# A nanobody interface with dihydrofolate reductase

The nanobody covers a surface of dihydrofolate reductase from the FCB group of bacteria where a largely polar loop runs beside a hydrophobic patch formed mainly by helices. Every structure here is computed, and the outcomes reflect predictions about the interface, not affinity measurements.

Target sequence: MMISLIVAVANNGVIGHNNDLPWHISADLQNFKRITTGHCMVLGRKNYESIGRALPQRTNIVLTRQKDFIAPGCVVLHDLPQALEYARAQGESEVFIIGGAEIYRQAWPLIHKIYLTWVHRDFTGDVFFPFWDSSATSNTPLGEAWKITHREDFPAVEDIPAFSFLELEK

Starting nanobody: QVQLVESGGGLVRPGGSLRLSCAASGSDFRIYSMGWYRQAPGKQRELVARIGRKGGTDYADSVKGRFTISRDNAKNAVYLQMNSLKPEDTAVYYCNAARSLFVDENYWGQGTQVTVSS

Computed backbone of the complex, before any changes:
């Protein structure tokens, strides 16, 4: 089973502000939907609460320490190993780690592939991607261990910042 | 789907105060970021204030210290207290409910007129 991470990150490492995104990029949401449809996704309780429902046409695995947490249409589990074993038992070929920051941190040693949306602007935010080096002079702030296998660049248009879709492997 | 209805607009003298209200209906109010925007004639709609699900706030520089956004999740309402009003605050004020993390939902009210004139 491949364990993949999907994330959108601002140039300064921001991934969230006030329990939402500080940007609005419809192409990124469409890309997220396309990549994750038909698969298991692993998300933290705070991200589930931001969505407020199960996302359709994929298996939503919500991680929380709360034993009595109710998330209709979701699988509620209590740690990352349980989530990965559940996905494996379903015959999953590629499970997606979709956040937040603590779930990314726990999953990082296990990740085979990263789907990165790199938003080429600094944003004010209160949540940061834990493995982002905004001072790096390399082609990617994720460091040299990760090799770019796919890149697609989009220019800034009106209120939409410039961004890139990257796929990275070790 | 969310429906938003603004109220509390009107005519006020410079230095006066108004309180705008926005009543939300149609779905769970608690999952949305809420905001007030304004549009003067011939200008683009601009952010005035936003309040997140858990109460974190953001303000435009032009209104900081004069305007206060708040929300009451039990009443499905958001408010904008506007103090020390200036002629430059004259606009139609719109309530907004939005969320962008993993979903694309964006709802607007019909607006309420605020006029600041001597």
């Amino acid at each position: 089973m491949m364990i993949s991470l999907i994330v959108a990150v601002a140039n300064n490492g921001v991934i969230g502000h006030n329990n939402d995104l500080p940007w609005h990029i419809s192409a990124d949401l469409q890309n997220f939907k396309r990549i994750t449809t038909g698969h298991c996704m692993v998300l933290g309780r705070k991200n589930y609460e931001s969505i407020g429902r199960a996302l359709p046409q994929r298996t939503n695995i919500v991680l929380t320490r709360q034993k009595d947490f109710i998330a209709p249409g979701c699988v509620v589990l209590h740690d990352l190993p349980q989530a990965l074993e559940y996905a494996r038992a379903q015959g999953e070929s590629e499970v997606f780690i979709i956040g937040g920051a603590e779930i990314y941190r726990q999953a990082w040693p296990l990740i085979h592939k990263i789907y990165l949306t790199w938003v080429h602007r600094d944003f004010t935010g209160d949540v940061f991607f834990p493995f982002w080096d905004s001072s790096a002079t390399s082609n990617t702030p994720l460091g040299e261990a990760w090799k770019i296998t796919h890149r697609e660049d989009f220019p800034a248009v009106e209120d939409i910042p410039a961004f890139s879709f990257l796929e990275l492997e070790k | 789907q969310v429906q938003l209805v603004e109220s509390g607009g009107g005519l006020v003298r410079p230095g006066g105060s108004l309180r705008l209200s926005c009543a939300a209906s149609g779905s769970d109010f608690r999952i949305y970021s809420m905001g007030w925007y304004r549009q003067a004639p011939g200008k683009q709609r601009e952010l005035v204030a936003r309040i997140g699900r858990k109460g974190g706030t953001d303000y435009a520089d032009s209104v900081k210290g004069r305007f206060t956004i708040s929300r009451d999740n039990a009443k499905n309402a958001v408010y904008l207290q506007m103090n020390s009003l200036k002629p430059e605050d004259t606009a139609v004020y719109y309530c907004n409910a939005a969320r962008s993390l993993f979903v694309d939902e964006n709802y607007w009210g019909q607006g309420t007129q605020v006029t600041v004139s001597s």

Residues are numbered sequentially along each chain, not by an antibody scheme. The binder's CDR2 meets target H17, N18, N19, E49 and S50. Its CDR3 follows the target loop around D20 and H24 and reaches the hydrophobic target residues F32, I51 and I98. Each mutant is built on the running best, initially the starting design, and compared with it.

## The hydrophobic patch

The first mutant carries F102→Y in CDR3, where the phenylalanine lies against target F32, N47, I51 and I98. Computed binding is essentially unchanged, and the starting design stays. The tyrosine keeps those contacts and hydrogen-bonds to target N47 and the I98 backbone, while binder S100 gains contact with target L21. The new bonds may only repay the cost of taking the hydroxyl out of water.

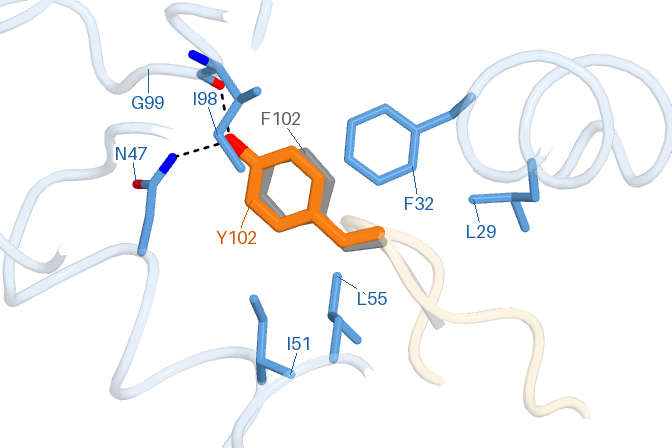
F102→Y near target F32, N47, I51 and I98, with the old side chain gray, the new one orange and target residues blue. Throughout, dashed lines are the polar contacts of just the one model drawn; the text goes by what most predictions agree on, which may be fewer bonds.

Binder G52→L replaces a CDR2 glycine that grazes target N18, and F102→W enlarges the ring on the hydrophobic patch. The mutant ranks far lower and is discarded. It has no reliable predicted placement, so crowding by either larger side chain is only a possibility.

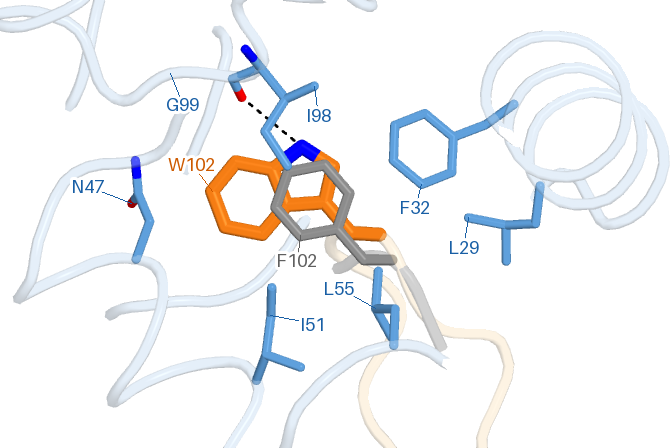
F102→W among target F32, N47, I51 and I98.

## CDR3 along the target loop

S100→R changes a serine whose backbone hydrogen-bonds to target D20. Computed binding goes up, and this mutant becomes the running best. The arginine preserves that bond, rests against target D20 and H24, and adds a hydrogen bond to the target L21 backbone. Its length probably lets it engage more of the loop, and its positive charge may suit the nearby aspartate.

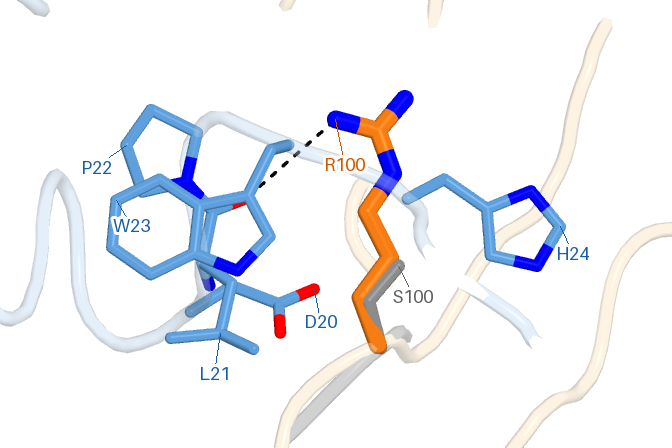
S100→R beside the target loop from D20 to H24.

R99→E and D104→R reverse two CDR3 charges. Binder R99 hydrogen-bonds to the backbone of target S50 and I51, close to the like-charged target R53, while binder D104 bonds to target H24 and S26 and touches L29. Computed binding goes down sharply, and neither mutation is kept. No dependable complex emerges. Any relief of charge repulsion may be outweighed by lost hydrogen bonds, since glutamate cannot donate them to backbone carbonyls.

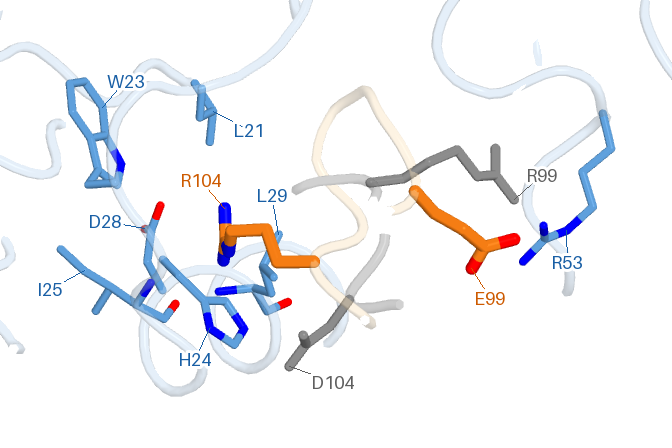
D104→R and R99→E laid onto the earlier design's pose, with target H24, D28, L29 and R53.

R100→S removes the arginine lying along target D20, L21 and H24, while F102→L replaces the ring touching target F32, N47, I51 and I98. This pair ranks lower and is set aside. Serine retains only the backbone bond to target D20, and leucine touches target F32, I51 and L55 but misses N47 and I98. Either loss of contact could account for the decline.

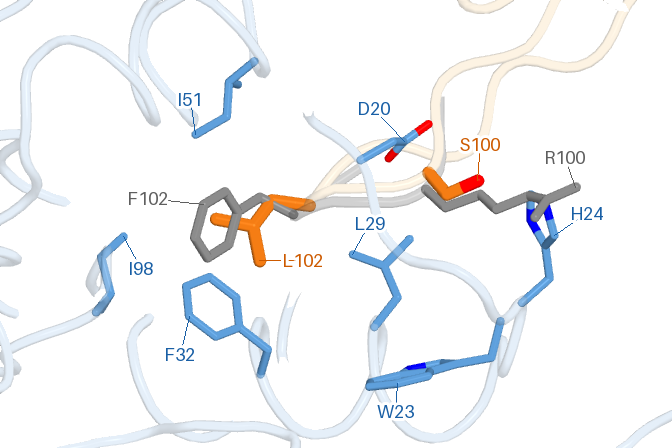
F102→L and R100→S with target D20, H24, F32 and I51.

## Polar contacts of CDR2 and CDR3

Binder R53→Q alters a CDR2 arginine that leans on target E49 and hydrogen-bonds to S50. It comes with D104→R, at the aspartate bonded to target H24 and S26. The result is a large drop in computed binding, so the running best stands. The binder cannot be placed with confidence. Both mutants containing D104→R fare badly, but neither isolates its effect.

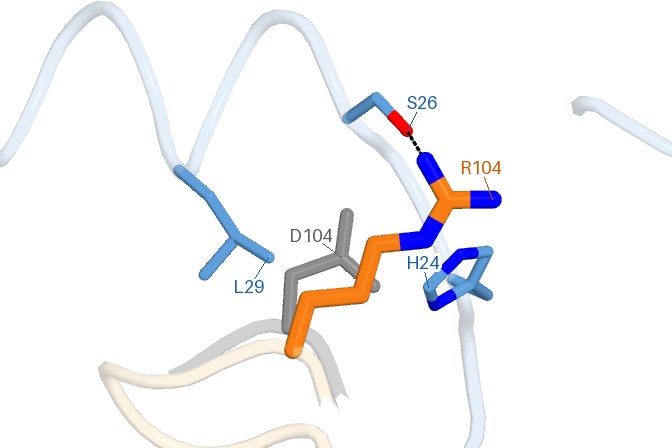
D104→R near target H24, S26 and L29.

The same binder positions take R53→I and D104→N, again replacing the partners of target E49 and S50 and of target H24, S26 and L29. The mutant ranks far lower and is dropped. Isoleucine touches target N19 instead, and asparagine holds only target H24, although binder F102 gains contact with target L55. Losing attachments in both CDRs at once may be responsible.

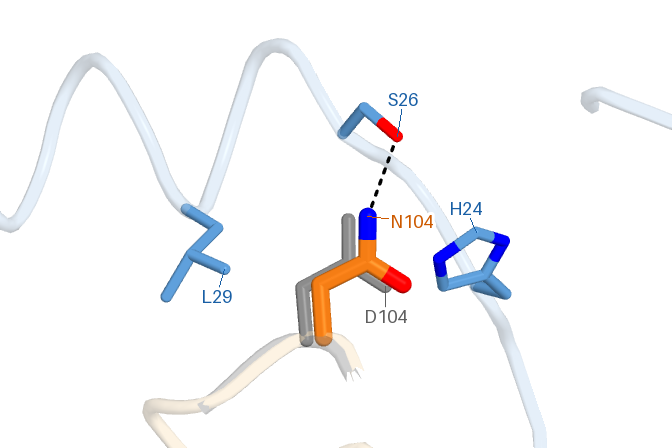
D104→N near target H24, S26 and L29.

D58→N changes a CDR2 aspartate that sits against target H17 and hydrogen-bonds to both H17 and N18. Computed binding goes down steeply, and the aspartate stays. The prediction settles on no trustworthy arrangement. Because asparagine is nearly the same size, the likely requirement is the carboxylate's charge or its paired hydrogen-bond acceptors.

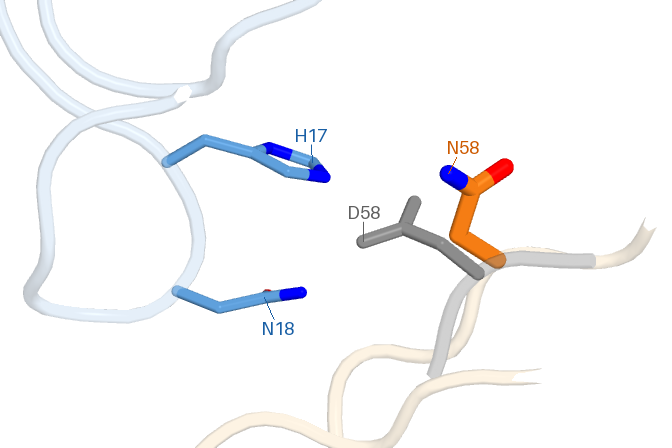
D58→N beside target H17 and N18.

## Around target D20, L21 and H24

A98→G trims a CDR3 residue that only brushes target D20, and R100→S shortens the side chain spanning target D20 to H24. Together they rank lower and are not carried forward. Serine keeps the backbone bond to target D20, touches L21, and bonds to H24 and the W23 backbone. The glycine remains marginal, and binder R53 loses its packing against target E49. Serine's new bonds may not make up for the arginine, or glycine may loosen CDR3.

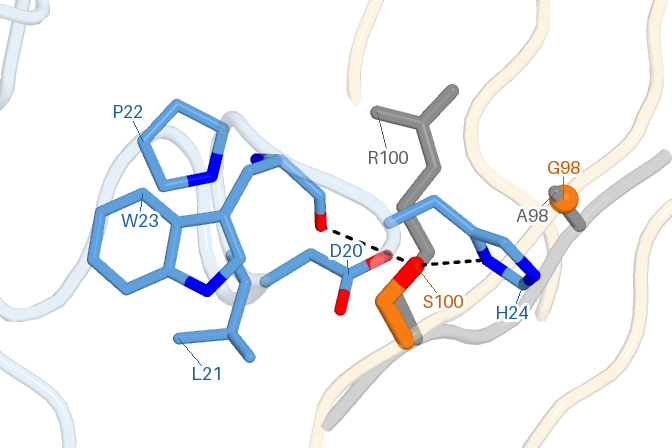
R100→S and A98→G along target D20 to H24.

I31→N alters a CDR1 residue in slight contact with target S50. Alongside it, L101→H replaces a leucine that touches target L21 and bonds through its backbone to D20. Computed binding goes down, leaving the running best in place. Histidine makes the same contacts as leucine, and asparagine skims target E49 and G52, so the contacts do not explain the decline.

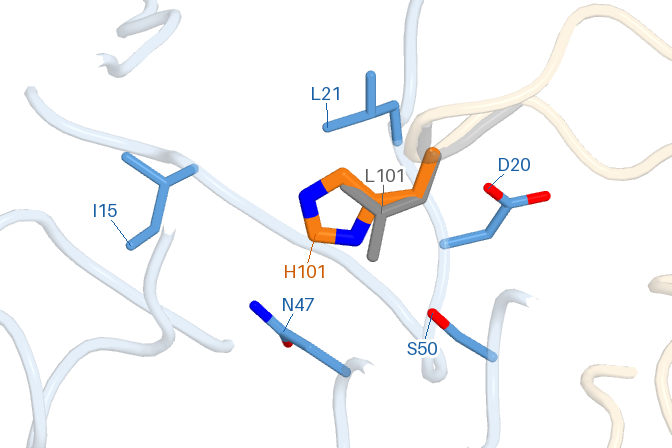
L101→H among target D20, L21, N47 and S50.

L101→A shortens that same leucine beside target L21, and D104→Y replaces the aspartate contacting target H24, S26 and L29. The mutant ranks higher, and both mutations enter the running best. Alanine keeps the contacts with target D20 and L21, tyrosine rests on target H24 without the former hydrogen bonds, and binder R100 gains a bond to the target P22 backbone. Leucine's bulk appears dispensable, and an aromatic ring against histidine may compensate for the polar bonds, but neither mutation can be credited alone.

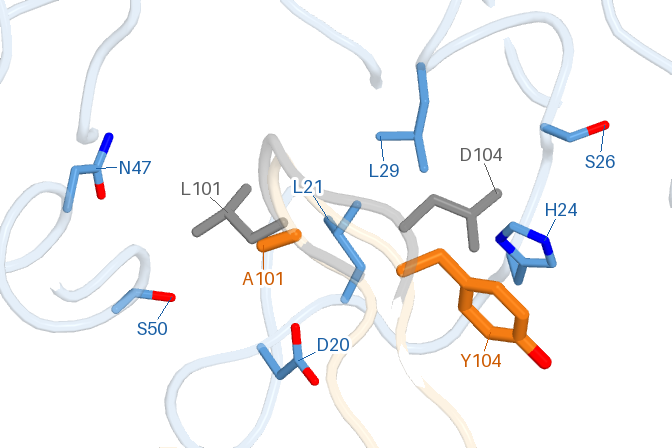
L101→A and D104→Y with target D20, L21, H24, S26 and L29.

A101→K and Y104→H then replace the alanine next to target D20 and L21 and the tyrosine on target H24. Computed binding goes far down, so alanine and tyrosine remain. With no credible model of the complex, the cause is uncertain. A long, charged lysine may fit poorly beside target L21, or the smaller ring may cover H24 less well.

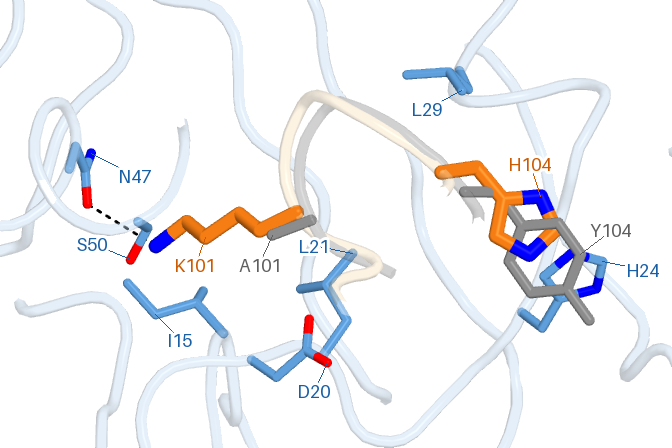
A101→K and Y104→H with target D20, L21, H24 and L29.

## The CDR2 edge and the CDR3 tip

G56→E adds an acidic side chain to a CDR2 glycine that lightly touches target N18. This single mutation ranks far lower and is rejected. The binder's position becomes uncertain. There may be little room here, or the turn may need a backbone conformation that glycine adopts most easily.

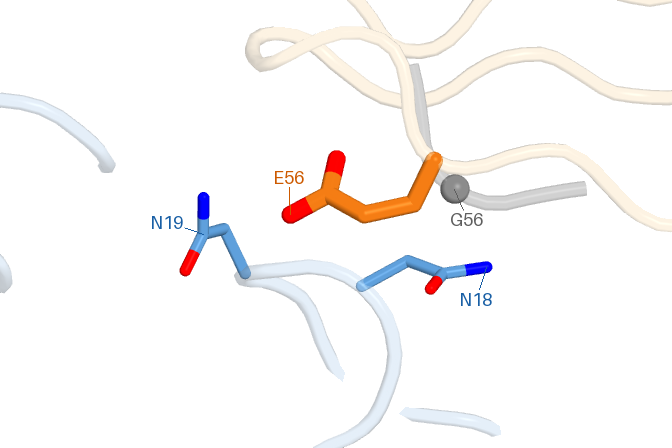
G56→E next to target N18 and N19.

G56→Y changes the same glycine near target N18, while F102→H replaces the ring on target F32, N47, I51 and I98. Computed binding goes down by a wide margin, and neither is retained. The new contacts cannot be assigned reliably. Losing the glycine could suffice, as G56→E suggests, though a polar imidazole may also suit the hydrophobic patch poorly.

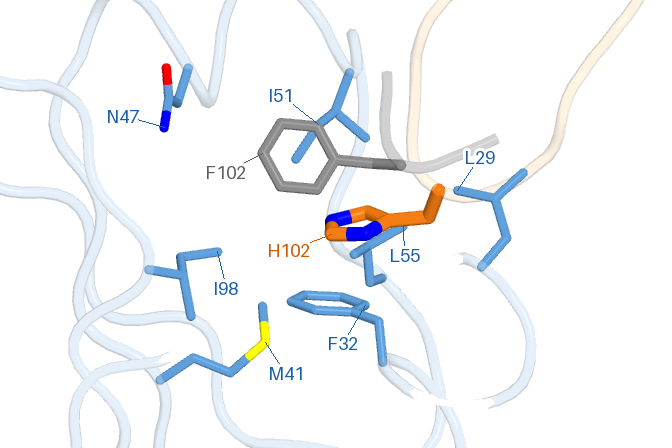
F102→H laid onto the earlier design's pose, among target F32, N47, I51 and I98.

K54→L replaces a CDR2 lysine lying against target N19, and F102→Y adds a hydroxyl to the ring on the hydrophobic patch. Computed binding goes up, making this the running best. Leucine keeps the contact with target N19. Tyrosine preserves the ring's packing and bonds to target N47 and the I98 backbone, and binder R99 regains a bond to the target S50 backbone. The earlier neutral result for F102→Y suggests a contribution from leucine, perhaps by removing a charge from the interface, but the surrounding sequence has since changed, so the credit cannot be divided.

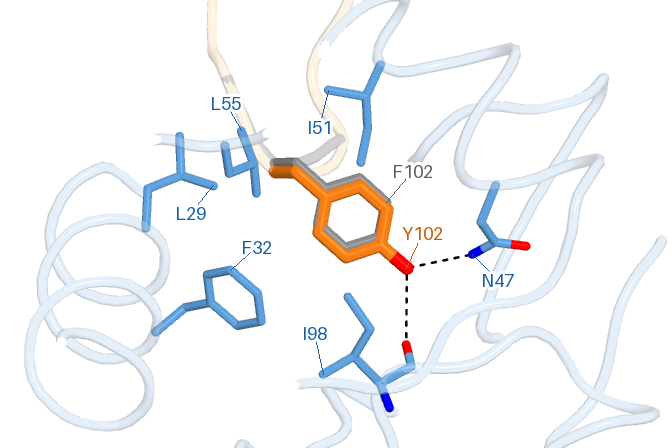
F102→Y among target F32, N47, I51, L55 and I98.

D58→E lengthens the acid bonded to target H17 and N18. Its partner, R100→L, replaces the arginine that now touches target L21 and H24 and bonds to D20 and the P22 backbone. The mutant ranks far lower and is not adopted. No convincing bound arrangement is predicted. Glutamate may overshoot aspartate's partners, and leucine cannot supply arginine's side-chain hydrogen bonds.

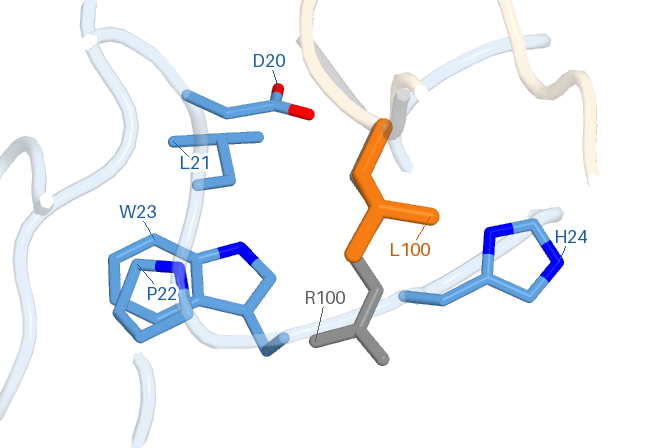
R100→L beside target D20, L21, P22, W23 and H24.

## The whole interface

The best design overall carries K54→L, S100→R, L101→A, F102→Y and D104→Y. It ranks far higher than the start, and its interface is predicted with moderate confidence.

Final nanobody: QVQLVESGGGLVRPGGSLRLSCAASGSDFRIYSMGWYRQAPGKQRELVARIGRLGGTDYADSVKGRFTISRDNAKNAVYLQMNSLKPEDTAVYYCNAARRAYVYENYWGQGTQVTVSS

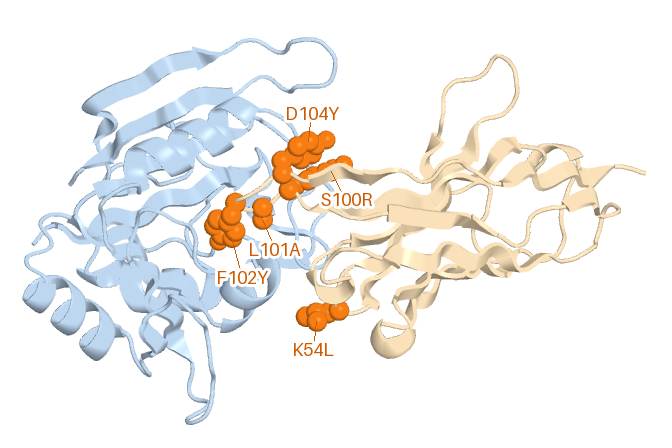
The final complex, with the target pale blue, the binder pale orange and side chains that differ from the start as orange spheres.

The predictions favor a CDR3 that engages both the target loop and the hydrophobic patch. Arginine at binder position 100, the only gain isolated by a single mutation, lies along the loop, while the backbones of positions 100 and 101 bond to target D20. Position 102 does best with phenylalanine or tyrosine against target F32, I51 and I98. A small residue at 101 and tyrosine at 104 are favored as a pair, with binder R99 retained against the backbone of target S50 and I51.

In CDR2, the predictions favor aspartate at 58 for target H17 and N18, glycine at 56, and a retained arginine at 53, with leucine at 54 favored in the company of binder Y102. The clearest changes to avoid are D58→N and G56→E, each of which sharply lowers computed binding alone. Tryptophan, histidine or leucine at 102, lysine or histidine at 101, and arginine at 104 also look unfavorable, although that evidence comes only from paired mutations.